Side-chain swaps in a minibinder against a Bacteroidota HEPN domain protein

The surface covered by the binder ran from a tyrosine-rich loop, past a small polar stretch, to a mostly hydrophobic patch of isoleucine, leucine and proline. It belonged to a HEPN domain-containing protein from Bacteroidota, and the sequence used may be one domain of that protein. The binder was a 77-residue helical minibinder. All structures and binding outcomes here came from a model, and none was measured.

Target: MDLKKQIDYWINTAEDDLGTSEYLLSGKRILQGLFFCHLTIEKAIKAHVTRCIKNIPPKSHNLANLLILTDLELSEDDKDFCAILMAYQLEGRYPEYYPKAPSLKKAEEYFKKTRTLFQWLKAKL

Starting binder: SLEEVERLQRRLQMLIDQAKLAYGDKEFFKKQAALSKNPKHKKKLEDAAEKNGRAYEKTVKQIIATAKALEEAIAAQ

Co-folded model of the target and the binder:
């Protein structure tokens, strides 16, 4: 396994997903945009899991579980935000079981926090 | 009703997928704990494995309850 290529894969696709999130929110697709916020952070954390365990990360979507596999020290606010993002993990869910969308204003606040956390995670690689 | 049967079927599938992921996380933490040479880190991973094992068990109980509700909904059609 080429660890550098794998880490680059995770972080580059995370950055693409951040752009997709912004696009979806600009079109008022709130839940879909927030799903890509979750996916951005999941992939950025998986880059760190790859760095730390030197192997393929688990298929998990659970941000708290993934963080346990890293040496990252998130602030309490960032840990709380990861817990918020986990509500928007929509893969494998049916629409009748989706969470209630927050306001567009609140979703834009979540996007800004996602972008800030992503840049911090990227910088820590 | 047919709508209720279909809704319960979808919920049952979601719970099954959730249980698979929790079980997968449990087993991944057990594997990483077995590889760890640091006692504090190993304990952290073992605790994570146990937490996800309990999440799995809780989800299995929800599966059983949902399967029973589904059986009753089918019989009521």
């Amino acid at each position: 396994m080429d660890l550098k290529k794998q880490i680059d894969y995770w972080i580059n696709t995370a950055e693409d997903d951040l752009g997709t999130s912004e696009y979806l929110l600009s079109g008022k697709r709130i839940l879909q945009g927030l799903f890509f916020c979750h996916l951005t952070i999941e992939k950025a954390i998986k880059a760190h899991v790859t760095r730390c365990i030197k192997n393929i990360p688990p298929k998990s979507h659970n941000l708290a579980n993934l963080l346990i596999l890293t040496d990252l020290e998130l602030s309490e606010d960032d840990k709380d935000f990861c817990a918020i993002l986990m509500a928007y993990q929509l893969e494998g869910r049916y629409p009748e079981y989706y969470p209630k969308a927050p306001s567009l204003k609140k979703a834009e606040e979540y996007f800004k926090k996602t972008r800030t956390l992503f840049q911090w995670l990227k910088a820590k690689l | 009703s047919l709508e209720e049967v279909e809704r319960l079927q979808r919920r049952l599938q979601m719970l099954i997928d959730q249980a698979k992921l929790a079980y997968g996380d449990k087993e991944f933490f057990k594997k990483q704990a077995a590889l760890s040479k640091n006692p504090k880190h190993k304990k952290k991973l073992e605790d994570a494995a146990e937490k996800n094992g309990r999440a799995y068990e809780k989800t299995v109980k929800q599966i059983i309850a949902t399967a029973k509700a589904l059986e009753e909904a089918i019989a009521a059609q």

Every swap was made in the binder. Each design was built from and compared with the parent, meaning the best design up to that point, which at first was the starting binder.

The first design was R10L/N52V. R10, on binder helix 1, lay against target Y94 and E96 and formed a salt bridge with E96, while N52, on helix 2, hydrogen-bonded to target N65. The pair was predicted to be strongly deleterious, and the model could not place the binder reliably. Neither new side chain can form a salt bridge or a hydrogen bond, so the lost polar pairings were a plausible cause, though their shares could not be separated.

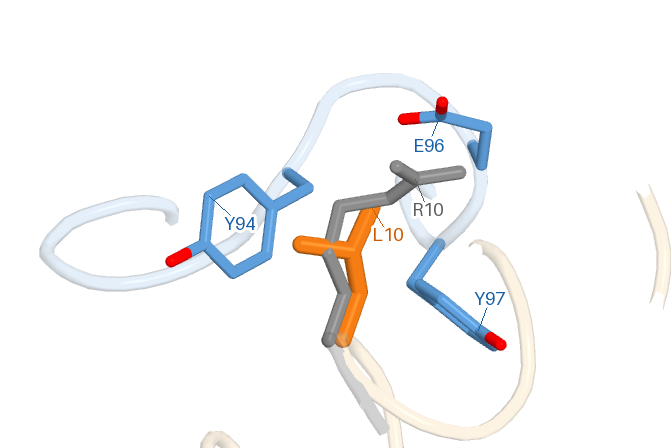
R10L is shown near target Y94, E96 and Y97, with the old side chain in gray, the new one in orange and target residues in blue. Each close-up shows one of several predicted models, with close polar atoms joined by dashes; only those that persist from model to model count as bonds in the text.

F29E/L45V changed two hydrophobic residues. Binder F29, on helix 1, rested on target N65, I68 and L69, and L45, on helix 2, only grazed I68 and L69. By the model, this design was far less likely to bind, with no dependable binding geometry. A carboxylate is costly to bury against aliphatic side chains, which made F29E the likelier culprit, although valine could also have disturbed helix 2.

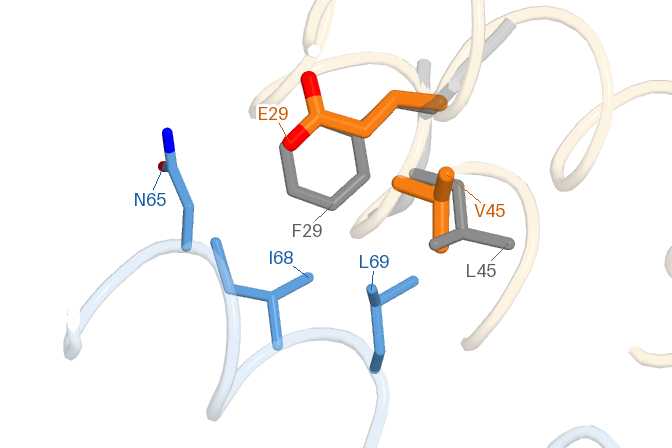
F29E/L45V is overlaid on the parent's pose, with target N65, I68 and L69.

In R7V/D25E, both swaps fell on helix 1. Binder R7 made a hydrogen bond to target Y97 involving the backbone, and D25 hydrogen-bonded to target S60 and N65. A large loss of affinity was expected, and the binder's position became uncertain. Valine lacks arginine's reach and polar tip. Glutamate keeps aspartate's charge, but its extra methylene may have carried the carboxylate past its partners.

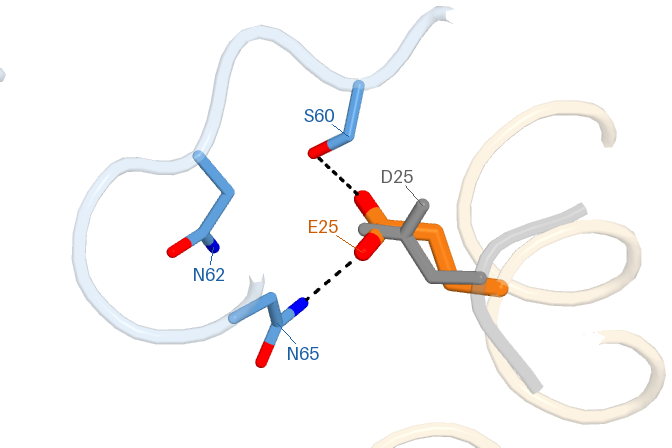
D25E is shown with target S60, N62 and N65.

F28W/L45H replaced binder F28, which sat against target I53, P58 and L69, along with the lightly engaged L45. The swaps were predicted to destabilize the complex severely, leaving no trustworthy arrangement to inspect. An indole may have been too big for the space the phenyl ring filled, or histidine too polar beside the hydrophobic patch.

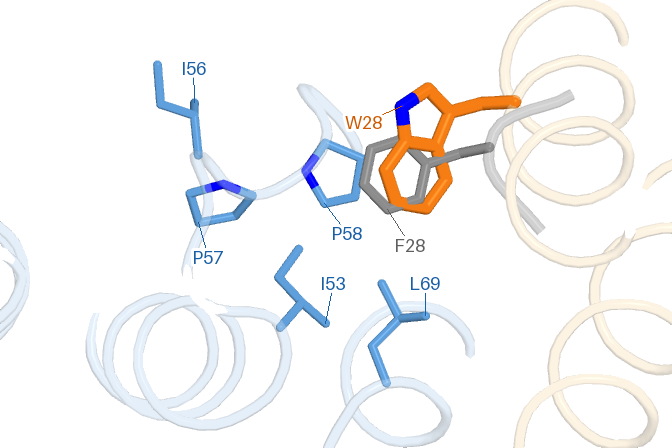
F28W is shown among target I53, I56, P57, P58 and L69.

D25S/A48Y altered the aspartate that bridged target S60 and N65, and the small helix 2 residue that touched target I68. This design was predicted to bind much more weakly, and the model did not settle on a placement. Serine is probably too short to span both polar partners, and a tyrosine could have crowded I68 where a methyl group had fitted.

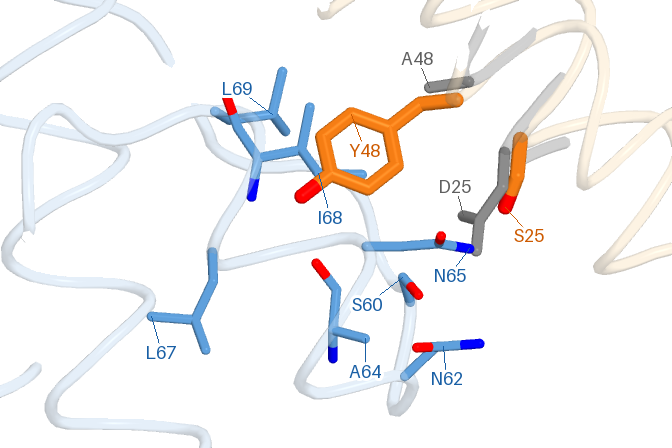
D25S/A48Y is overlaid on the parent's pose, with target S60, N62, A64, N65, L67, I68 and L69.

R10N/M14R addressed the tyrosine-rich loop, where binder R10 paired with target E96 and binder M14 nestled against target R93, Y94 and Y97. The model rated binding far less likely and gave no reliable complex. Asparagine could not keep the salt bridge, and arginine at binder position 14 would have brought a positive charge close to target R93. Either change might have been enough.

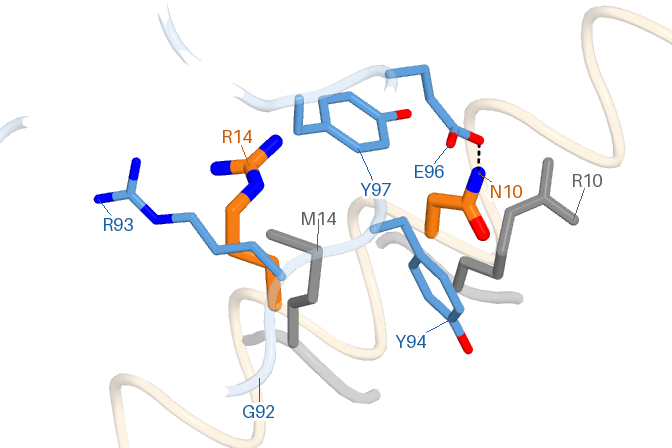
R10N/M14R is shown with target G92, R93, Y94, E96 and Y97.

F29Y/N52D made small chemical changes to two binder residues that both met target N65, F29 by close contact and N52 by a hydrogen bond. The predicted effect was strongly deleterious, and the binding geometry was again unresolved. The added hydroxyl may have had no room or partner, while aspartate lacks the amide's hydrogen bond donor and would have added negative charge near binder D25.

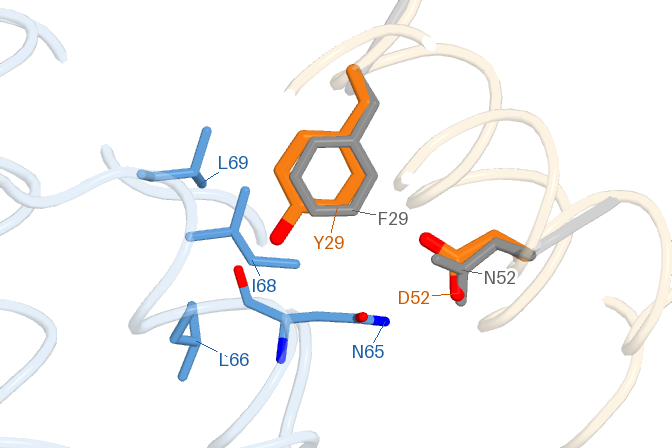
F29Y/N52D is overlaid on the parent's pose, with target N65, L66, I68 and L69.

L21E/H41Y changed binder L21, on helix 1, which just brushed target H61, and H41, on helix 2, which had no lasting contact with the target. The pair was expected to enhance affinity, and this design became the parent. E21 lay against target S60 and H61 and hydrogen-bonded to S60 and the H61 backbone. Y41 reached the backbone of target I68 with a hydrogen bond. Both swaps probably helped by finding polar partners from little-used positions, but neither was tested alone.

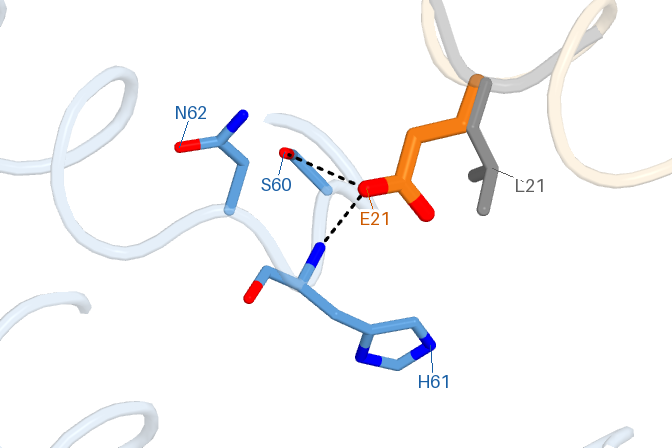
L21E is shown with target S60, H61 and N62.

F28Y/F29L replaced the adjacent phenylalanines. In the new parent, binder F28 contacted target I53, P57, P58 and L69, and F29 covered target N65, I68 and L69. The design was predicted to bind more weakly. Y28 kept only P58 and L69, and L29 made just glancing contact with the old partners of F29. Binder D25 moved against target N65, and L45 took over from A48 at target I68. Thinner coverage of the hydrophobic patch may explain the decline.

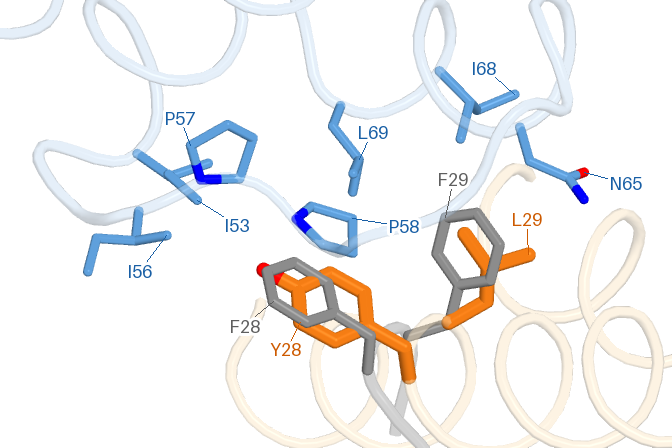
F28Y/F29L is shown with target I53, I56, P57, P58, N65, I68 and L69.

F28Y/F29M replaced the same two rings over that patch. It was predicted to be about neutral, so the parent stayed. Here Y28 touched target P57, P58 and L69 and hydrogen-bonded to the backbone of target I56, while M29 touched only N65. Binder D25 gained contact with target N65, and binder Q32 with target I53. These gains may have offset the lost hydrophobic contact. Since this design and the previous one differed only at position 29, methionine appeared to suit it better than leucine when Y28 was present.

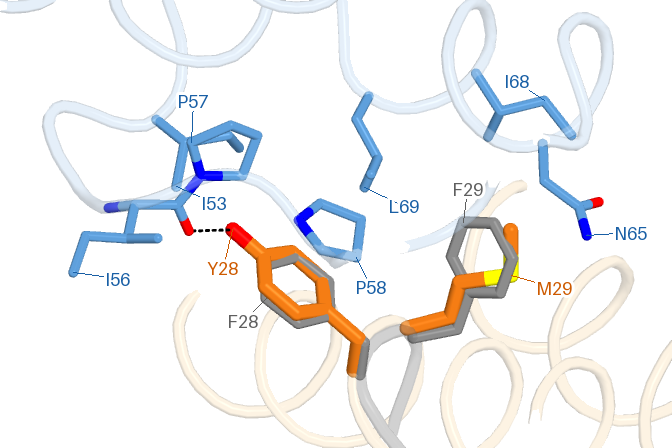
F28Y/F29M is shown with target I53, I56, P57, P58, N65, I68 and L69.

E6G/Q62K changed binder E6 on helix 1 and binder Q62 on helix 2, neither of which touched the target consistently. The swaps were predicted to be beneficial and were carried forward with L21E/H41Y as the new parent. G6 and K62 made no stable target contacts either, so the contacts did not explain the gain.

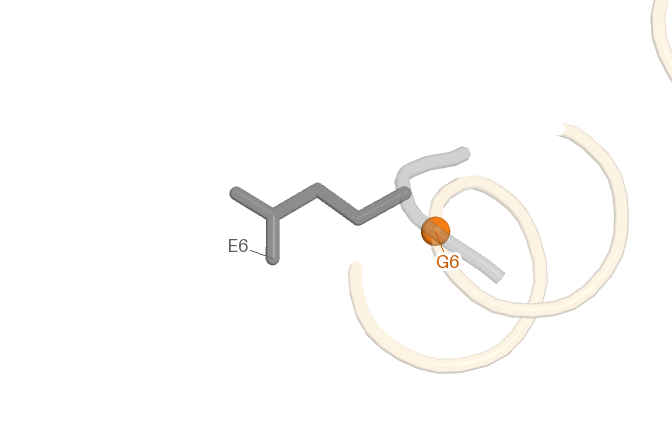
E6G is shown, with no target residue near enough to be drawn.

R7K/E21R replaced the binder arginine bonded to target Y97 and the glutamate that, in this parent, hydrogen-bonded to target S60 and the backbones of H61 and N62. The design was far less likely to bind, by the model, which found no convincing placement. Backbone NH groups call for an acceptor such as a carboxylate, and arginine offers donors instead. That mismatch was a likely cause, though K7 may have contributed.

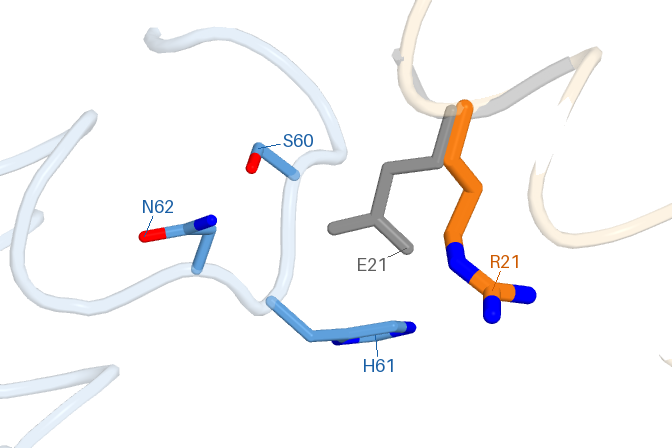
E21R is shown with target S60, H61 and N62.

F29Q/Y41L removed two binder rings near target I68: F29, which also covered target N65 and L69, and Y41, which bonded to the I68 backbone. The change was predicted to destabilize the complex greatly. Q29 hydrogen-bonded to N65 but gave up the hydrophobic contacts, and L41 scarcely reached I68. Binder Q32 met target L69, and L45 replaced A48 against I68. These new contacts apparently could not make up for the lost ring contact and the Y41 hydrogen bond together.

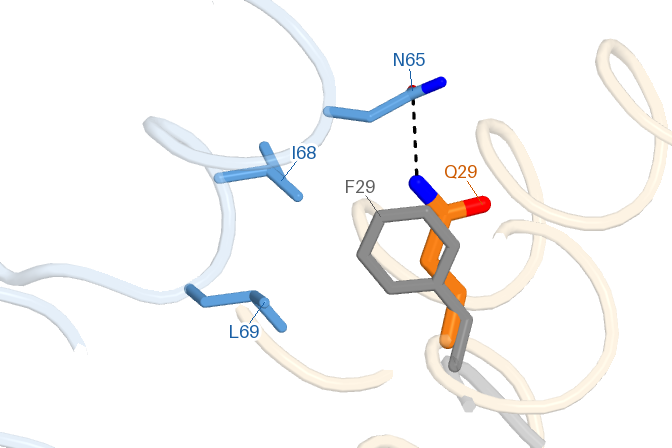
F29Q is shown with target N65, I68 and L69.

E21L/N52R restored leucine where binder E21 had engaged target S60, H61 and N62, and replaced the asparagine bonded to target N65. Affinity was expected to fall sharply, and the model could not locate the binder with any certainty. Leucine forfeited the glutamate's hydrogen bonds, but the starting binder had held its position with L21. The long, charged R52 therefore probably added to the damage.

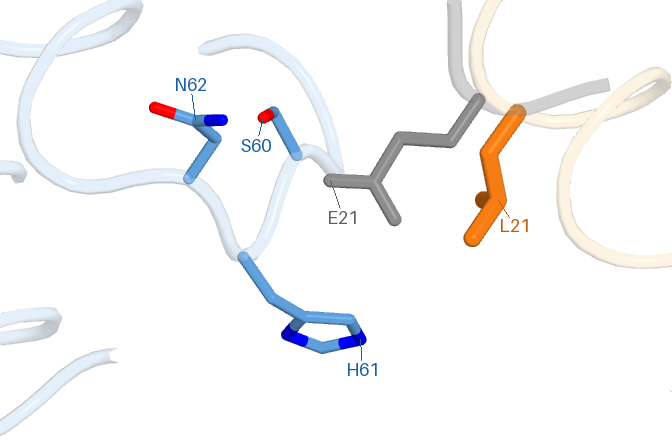
E21L is shown with target S60, H61 and N62.

R10F/E21Y put aromatic rings in place of the binder's salt bridge to target E96 and its carboxylate at the target S60 loop. The design was predicted to bind far more weakly. F10 still lay against target Y94 and Y21 against target H61, but the salt bridge and hydrogen bonds were gone. Ring contact alone seemed a poor substitute for polar pairing at these sites.

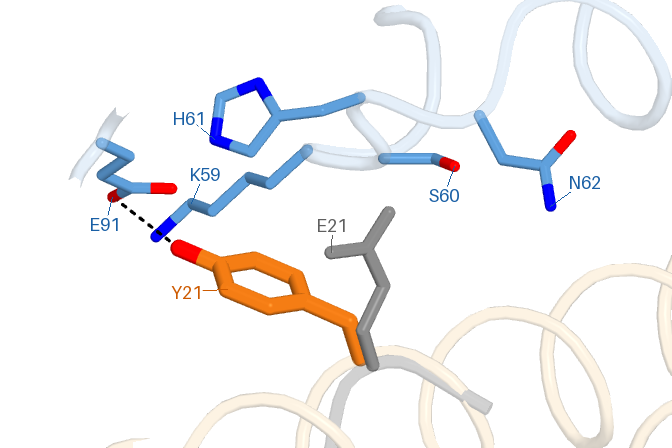
E21Y is shown with target K59, S60, H61, N62 and E91.

R11Y/K44P changed binder R11, which lay along target Y97, and binder K44, which in this parent only skimmed target I68. The model predicted a strongly deleterious effect and produced no credible docking. Proline lacks the backbone NH that a helix needs and may have distorted helix 2, so the result said little about tyrosine at position 11.

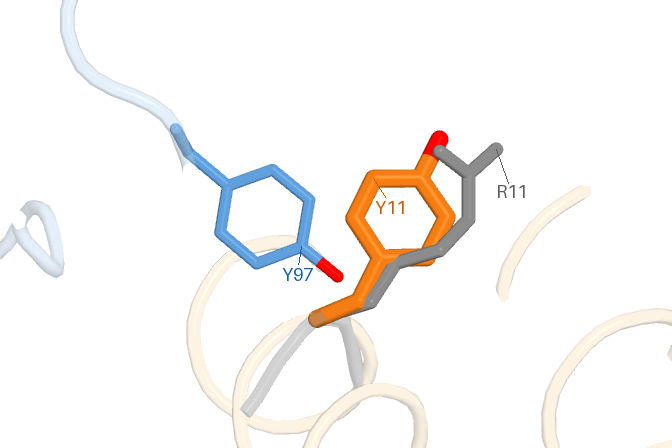
R11Y/K44P is overlaid on the parent's pose, with R11Y shown near target Y97.

The best design overall carried E6G/L21E/H41Y/Q62K. It was predicted to bind far more tightly than the starting binder, and its interface was modelled with confidence.

Final binder: SLEEVGRLQRRLQMLIDQAKEAYGDKEFFKKQAALSKNPKYKKKLEDAAEKNGRAYEKTVKKIIATAKALEEAIAAQ

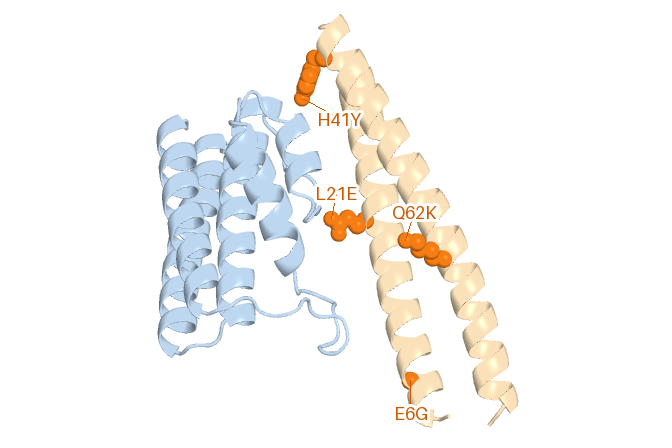
The final complex is shown with the target in pale blue, the binder in pale orange and the side chains that differ from the start as orange spheres.

The predictions favored a binder that matched all three parts of this surface, although the paired swaps left each residue's share uncertain. At the tyrosine-rich loop, they favored binder R10 against target E96, R7 and R11 at target Y97, and a flexible, uncharged M14 among target R93, Y94 and Y97. In the polar middle, they favored glutamate at binder position 21 for target S60 and the neighboring backbone, the shorter aspartate at 25 for target S60 and N65, and asparagine at 52 for target N65. Over the hydrophobic patch, they favored binder F28 and F29, with F28Y/F29M a roughly equal alternative, together with a small A48 and a Y41 that could reach the backbone of target I68.

The predictions argued against designs that traded those polar pairings for hydrophobic side chains, reversed the charge at binder position 21, put polar groups at 29, added much bulk at 28, 48 or 52, or placed proline in helix 2. The predicted gains came from positions that had made little or no contact, with the existing anchors left intact.